# Fitting a helical minibinder to acylphosphatase

A phenylalanine sits in a loop of acylphosphatase, just ahead of a helix that carries an arginine. This patch of the target offered a 64-residue minibinder an aromatic ring, a stretch of loop backbone and a positive charge.

Target sequence: MPTARFIVSGRVQGVFYRASTHGQALALGVAGHARNRPDGSVEVLACGTAEALDALERWLHQGPSAARVETVSREDLPEQDLHGFHTG

Starting binder: MSVKEILDEISIDIYDIIMNLKALLASGSSSSEIKSIIKKLEEAGVKVDQIVNRLEREEQAAQQ

Predicted starting complex, target first:
């Protein structure tokens, strides 16, 4: 399955971002995780169809209403076979 | 199950409820009460996430 890592910067920790990302990933059939980084960013690893990854990326730029997303960087990774989406 | 894990699950449940309420609004079930409930749930989700963040930082500090 196509796989990408996103690094999301801005006011994105403590704003409901990880749980919201989890809900979006489940709706899109995307596996992976969302984790807070010590530098204040959120790392999102996503494994799914190319269309699902593109849709998730569009949502990551928005985030939940309390978030202020400044950047979303994307790194395409080798294809993986991941199961479930985790927030920790 | 740790307190952090329980709070993470509560956060996920809150988001699922919000998405179901938004789907009701999109299907034409418009109501100011539904919009108010969504706002309160979003505020609750933010508070839970802030608690989880603090617990994660305390856990990391305790391991050092």

The structures here were modelled, and every effect on binding is a prediction rather than a measurement. Each variant added one mutation to the working design, meaning the best binder up to that point.

## The helices facing the target loop

The S11M variant, in the binder's first helix, was predicted to bind more weakly than the starting design. Neither could be placed reliably on the target, so contacts could not explain the difference. Ser11 stayed.

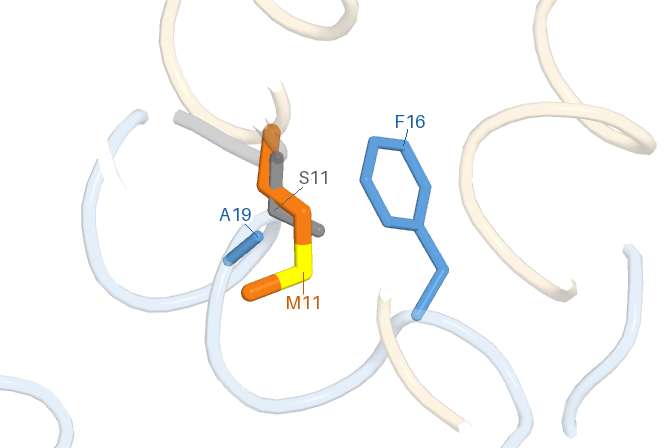
S11M beside target Phe16 and Ala19, with the old side chain gray, the new one orange and target residues blue. Here and below, any dashes link polar atoms that lie close in one sampled model; the text goes by what most predictions agree on, which may be fewer bonds.

Next came N53Y, in the second helix, and modelled binding rose sharply. The binder now had a well-defined position, with Tyr53 lying against target Gln13 and Gly14. A broad ring probably covered this loop better than a short amide could. N53Y entered the working design.

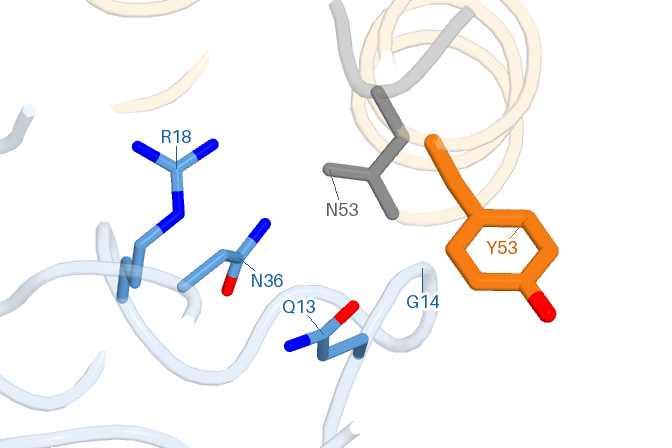
N53Y with target Gln13, Gly14, Arg18 and Asn36.

Predicted affinity after I18Y fell far below that of the working design. Ile18, in the first helix, had rested against target Phe16, whereas tyrosine found no lasting contact, and binder Met19 lost touch with target Gly23. The larger ring may not have fitted beside Phe16, and Ile18 was retained.

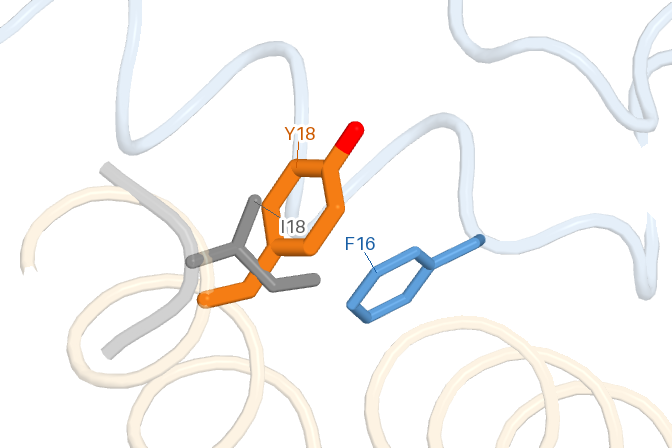
I18Y with target Phe16.

The D49H variant was expected to bind far more weakly and was dropped. From the second helix, Asp49 had hydrogen-bonded to the backbone of target Gly14, Val15 and Phe16 and formed a salt bridge with target Arg18. With histidine, the binder's placement became uncertain. A small carboxylate suits backbone NH groups next to a positive charge, a role that a mostly neutral ring presumably could not fill.

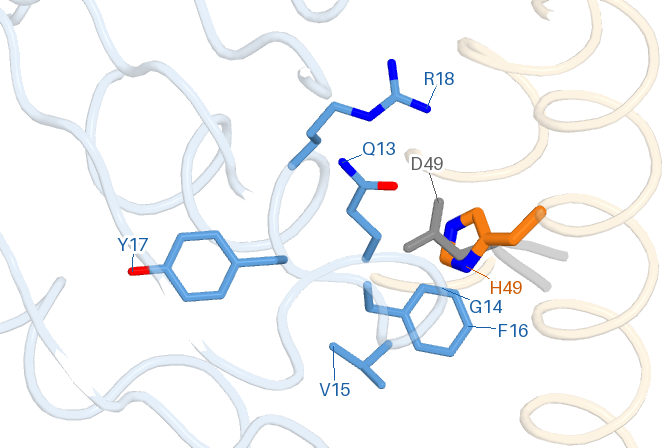
D49H with target residues Gln13 through Arg18.

## Away from the interface and back to the loop

With S27A, computed binding rose, and the mutation was carried forward. Neither residue at this first-helix position touched the target consistently, so contacts did not explain the gain. Alanine favors helices more than serine does and may have steadied the binder itself.

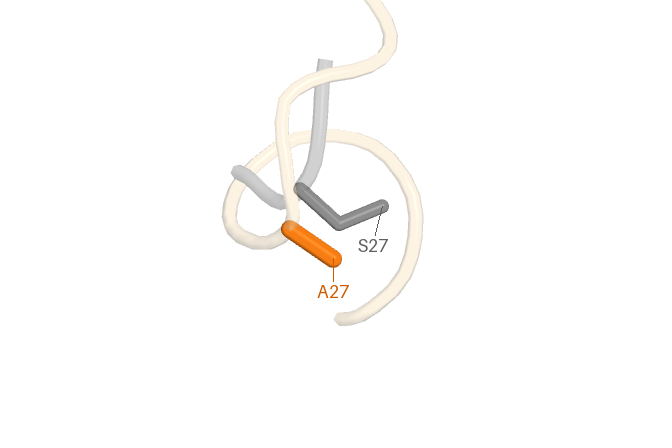
S27A, with no target residue close enough to be drawn.

Modelled affinity decreased steeply after Y53D. Aspartate traded the ring's contact with target Gln13 for a hydrogen bond to target Asn36. Binder Glu56 switched from Asn36 to target Arg18, and binder Glu42 gained a hydrogen bond to target Ser65. Meanwhile, binder Asp8 lost its bridge to Arg18 and binder Tyr15 left target Ala19. The new polar contacts apparently could not make up for these losses, and Tyr53 stayed.

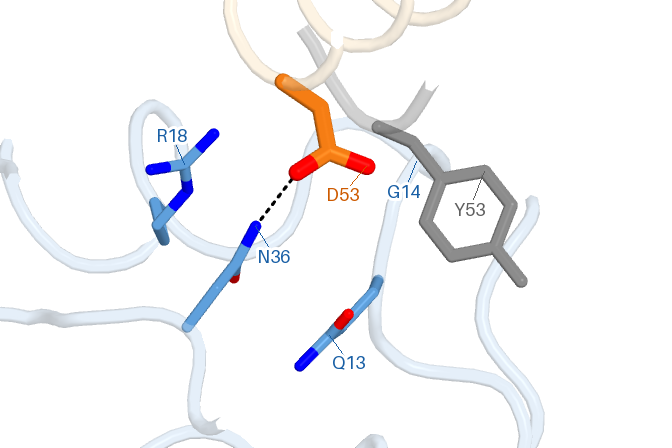
Y53D with target Gln13, Gly14, Arg18 and Asn36.

## Around target Phe16 and Arg18

The S11A variant was predicted to bind more strongly and became the working design. Ser11 had only grazed target Phe16 and Ala19, while Ala11 settled against the Phe16 ring. Given methionine's earlier result, albeit in a different background, this position seemed to suit a side chain both nonpolar and small.

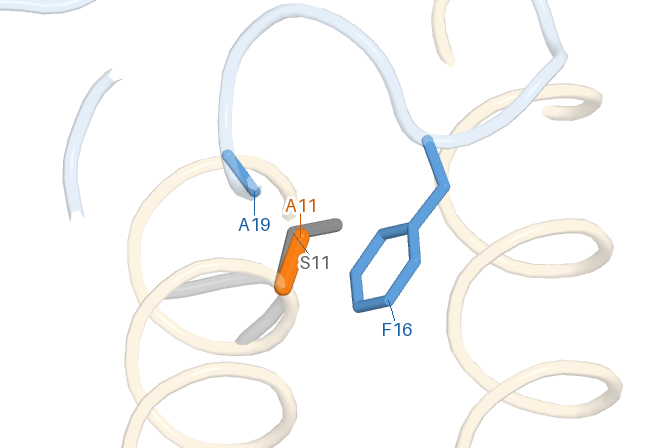
S11A with target Phe16 and Ala19.

When I14L was tried in the first helix, modelled binding held steady. Both side chains leaned on target Phe16, suggesting that either branching pattern supplied enough hydrophobic surface. The working design kept Ile14.

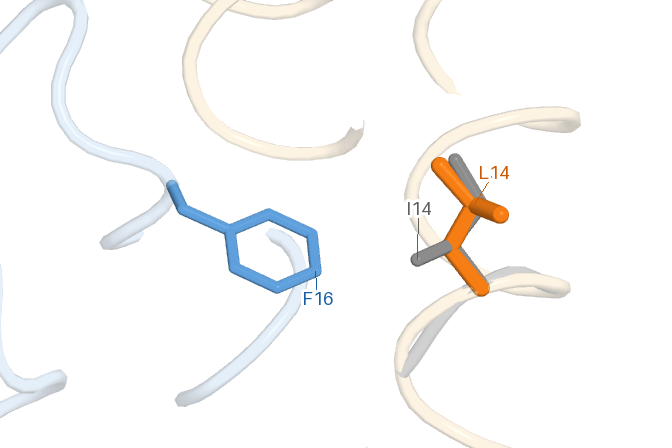
I14L with target Phe16.

Computed affinity decreased following E42L, which was set aside. Glu42, in the second helix, had only brushed target Phe16 and Ser65, while leucine made firmer contact with Phe16. That added hydrophobic contact did not account for the decline.

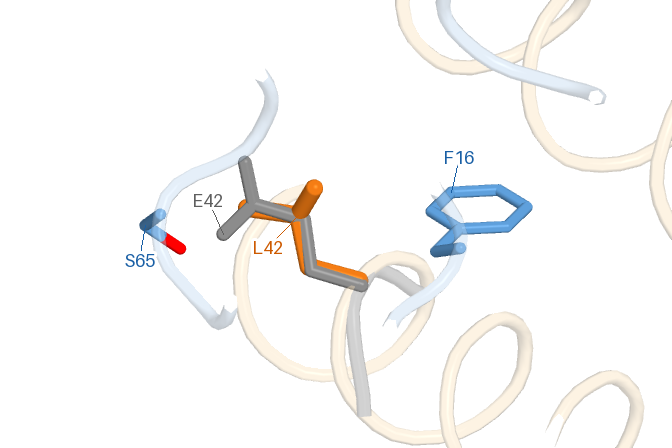
E42L with target Phe16 and Ser65.

The D8E variant was expected to bind much more weakly. Glutamate preserved the first helix's salt bridge to target Arg18, and binder Glu56 gained one too, but binder Ala11 and Ile12 lost their respective contacts with target Phe16 and Ala19. The extra methylene may have nudged the helix away from the target despite the unchanged charge. Asp8 remained.

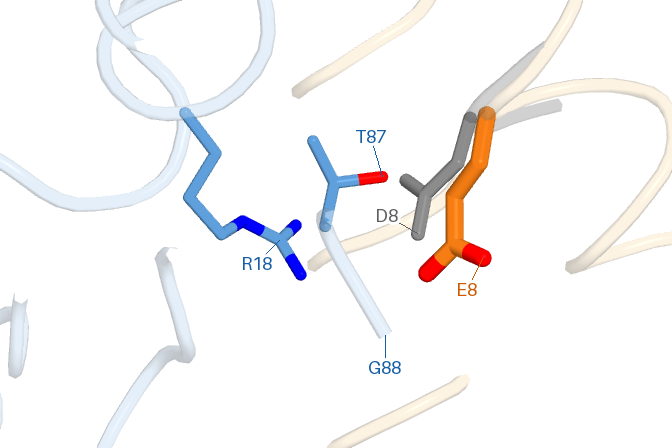
D8E with target Arg18, Thr87 and Gly88.

With G45L, predicted binding dropped sharply. Gly45, in the second helix, had lain just within reach of target Phe16, and the leucine variant had no dependable binding position. Glycine probably left room for the target's ring, and it was kept.

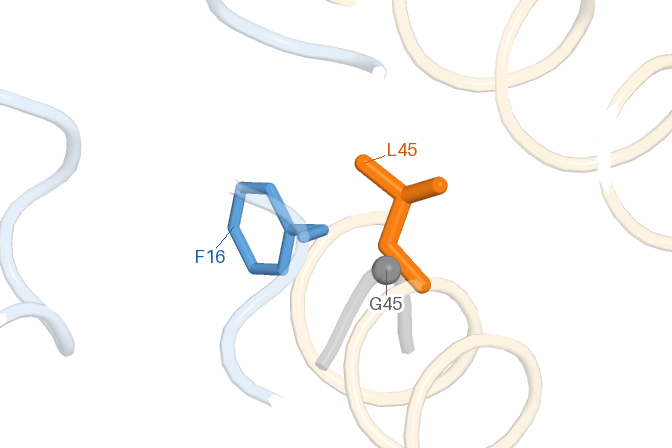
G45L with target Phe16.

Modelled affinity was maintained after E42Y. Like leucine, tyrosine pressed against target Phe16, which glutamate had only skimmed. Neither replacement turned that closer contact into an advantage, so binder Glu42 stayed.

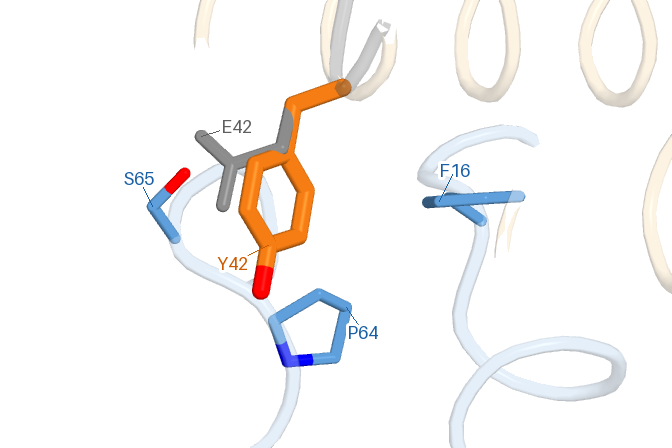
E42Y with target Phe16, Pro64 and Ser65.

## Along the binder's second helix

The Q50R variant was predicted to bind on par with the working design and was not adopted. Binder Gln50 had both touched target Gly14 and hydrogen-bonded to its backbone. Arginine kept the touch without the bond, suggesting that this bond contributed little.

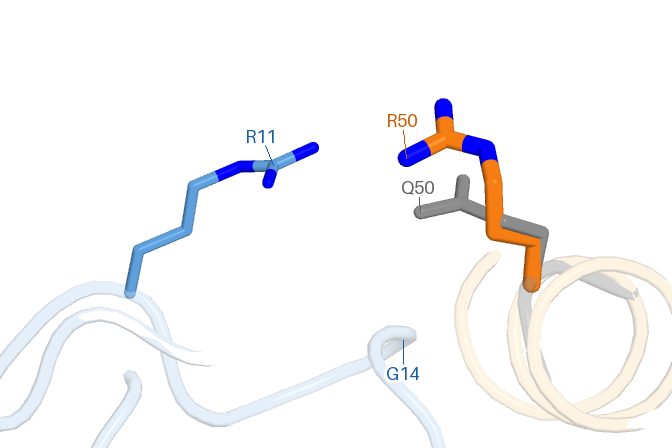
Q50R with target Arg11 and Gly14.

Next was Q60R, near the binder's C-terminus, and computed binding held level. Either side chain lay against target Pro38, probably through the methylene groups that both possess. The added charge found no partner, and Gln60 remained.

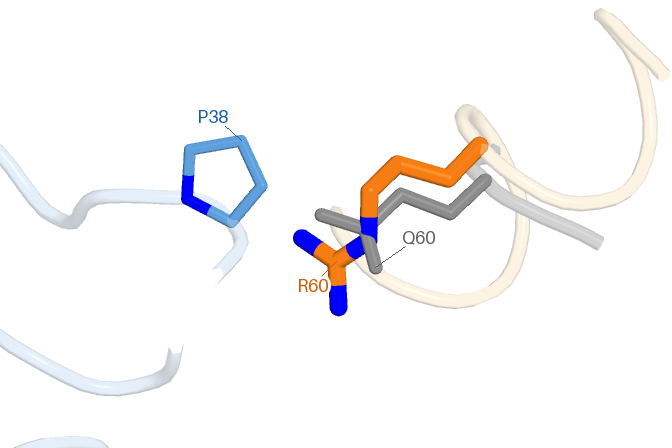
Q60R with target Pro38.

Predicted affinity was about the same following E56M. Binder Glu56 had contacted and hydrogen-bonded to target Asn36, whereas methionine only skirted target Gln13, Asn36 and Arg37. Binder Asp8 gained a hydrogen bond to target Thr87, which may have offset the loss, or the original bond may have mattered little. Glu56 was retained.

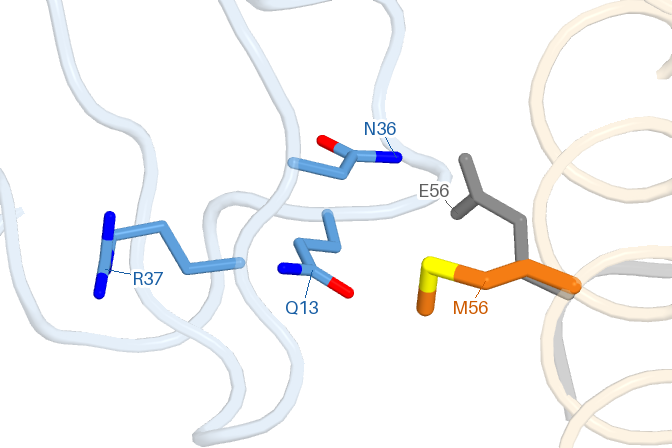
E56M with target Gln13, Asn36 and Arg37.

## The target's loop backbone and adjoining helix

The D49P variant was expected to bind far more weakly and was discarded. Proline still touched target Gly14 and Phe16 but made neither the backbone hydrogen bonds nor the bridge to target Arg18. Binder Tyr15 exchanged target Gly23 and Gln24 for Pro64, and binder Met19 also left Gly23. Losing the carboxylate was the likely cause, perhaps compounded by proline distorting the helix.

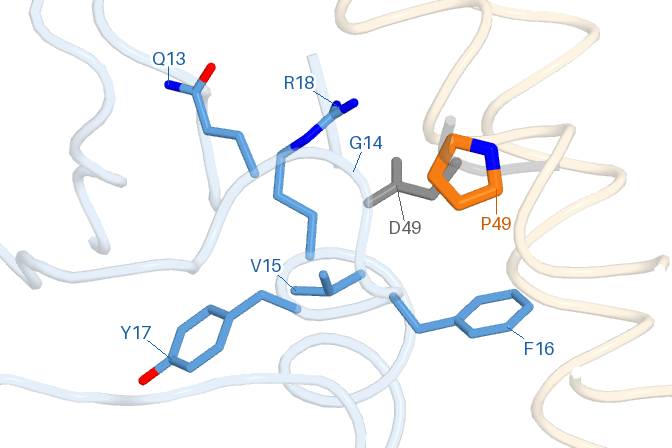
D49P with target residues Gln13 through Arg18.

With I12H, in the first helix, modelled binding fell steeply. Histidine kept isoleucine's contacts with target Ala19 and His22 and added a hydrogen bond to target Thr87. Binder Tyr15, Glu42 and Glu56 also gained contacts, with target Gln24, Ser65 and Arg18 respectively. However, binder Asp8 lost its bridge to Arg18, and binder Ala11 came off target Phe16. Those losses seemed to outweigh the gains, and Ile12 stayed.

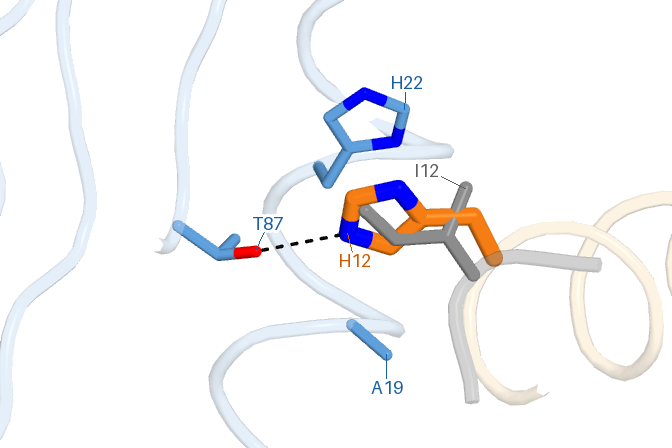
I12H with target Ala19, His22 and Thr87.

Computed affinity was essentially unchanged after Q50D. The shorter aspartate gave up the backbone hydrogen bond and scarcely reached target Gly14. With either charge tolerated, this binder position appeared permissive, and Gln50 was left in place.

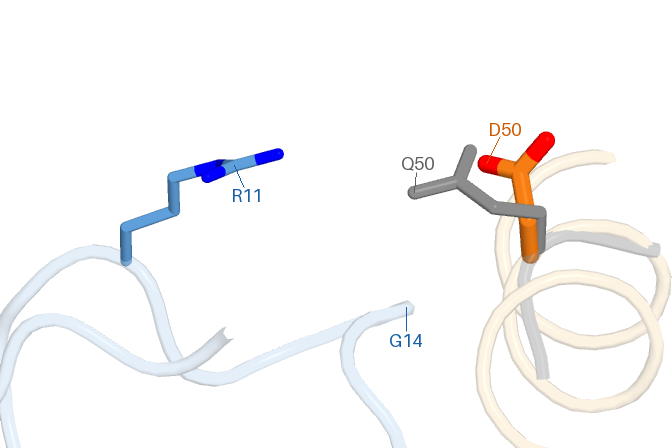
Q50D with target Arg11 and Gly14.

The D49M variant was predicted to bind far more weakly and was rejected. Methionine had no carboxylate to offer the target's loop backbone or Arg18, and no reliable arrangement of the complex emerged. Together with histidine and proline, it suggested that binder position 49 depended on aspartate's charge and hydrogen bonding.

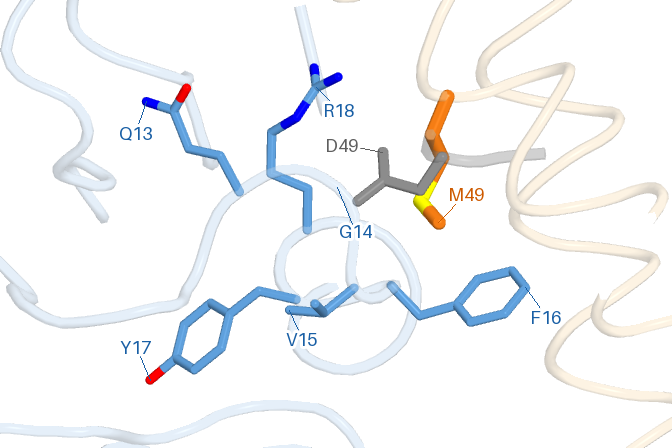
D49M with target residues Gln13 through Arg18.

## The whole interface

The best design overall carried N53Y, S27A and S11A. It was predicted to bind far better than the starting design, with a confidently modelled interface.

Final binder: MSVKEILDEIAIDIYDIIMNLKALLAAGSSSSEIKSIIKKLEEAGVKVDQIVYRLEREEQAAQQ

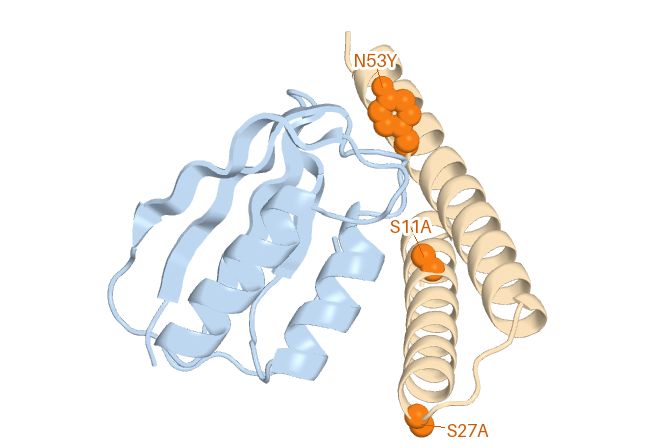
The final complex, with the target pale blue, the binder pale orange and side chains that differ from the start as orange spheres.

The predictions favored a binder anchored by aspartate at position 49, where it met both the target's loop backbone and Arg18. They also favored aspartate over the longer glutamate at binder position 8, sharing that arginine, and tyrosine at position 53 to cover target Gln13 and Gly14.

Around target Phe16, the preferred surface was nonpolar and closely fitted: binder Ala11, isoleucine or leucine at 14, Ile18, and Gly45 apparently leaving space. Binder Val46 met target Val15, while binder Ile12, Tyr15 and Met19 lined the adjoining target helix, though of these only Ile12 was varied. Alanine was preferred at binder position 27, away from the target, and positions 50, 56 and 60 tolerated the replacements tried.

The predictions argued against enlarging the binder's side chains at positions 8, 11, 18 and 45, against histidine at 12, leucine at 42 or aspartate at 53, and against giving up Asp49. They favored preserving the fit around target Phe16 and Arg18 over collecting new contacts at its expense.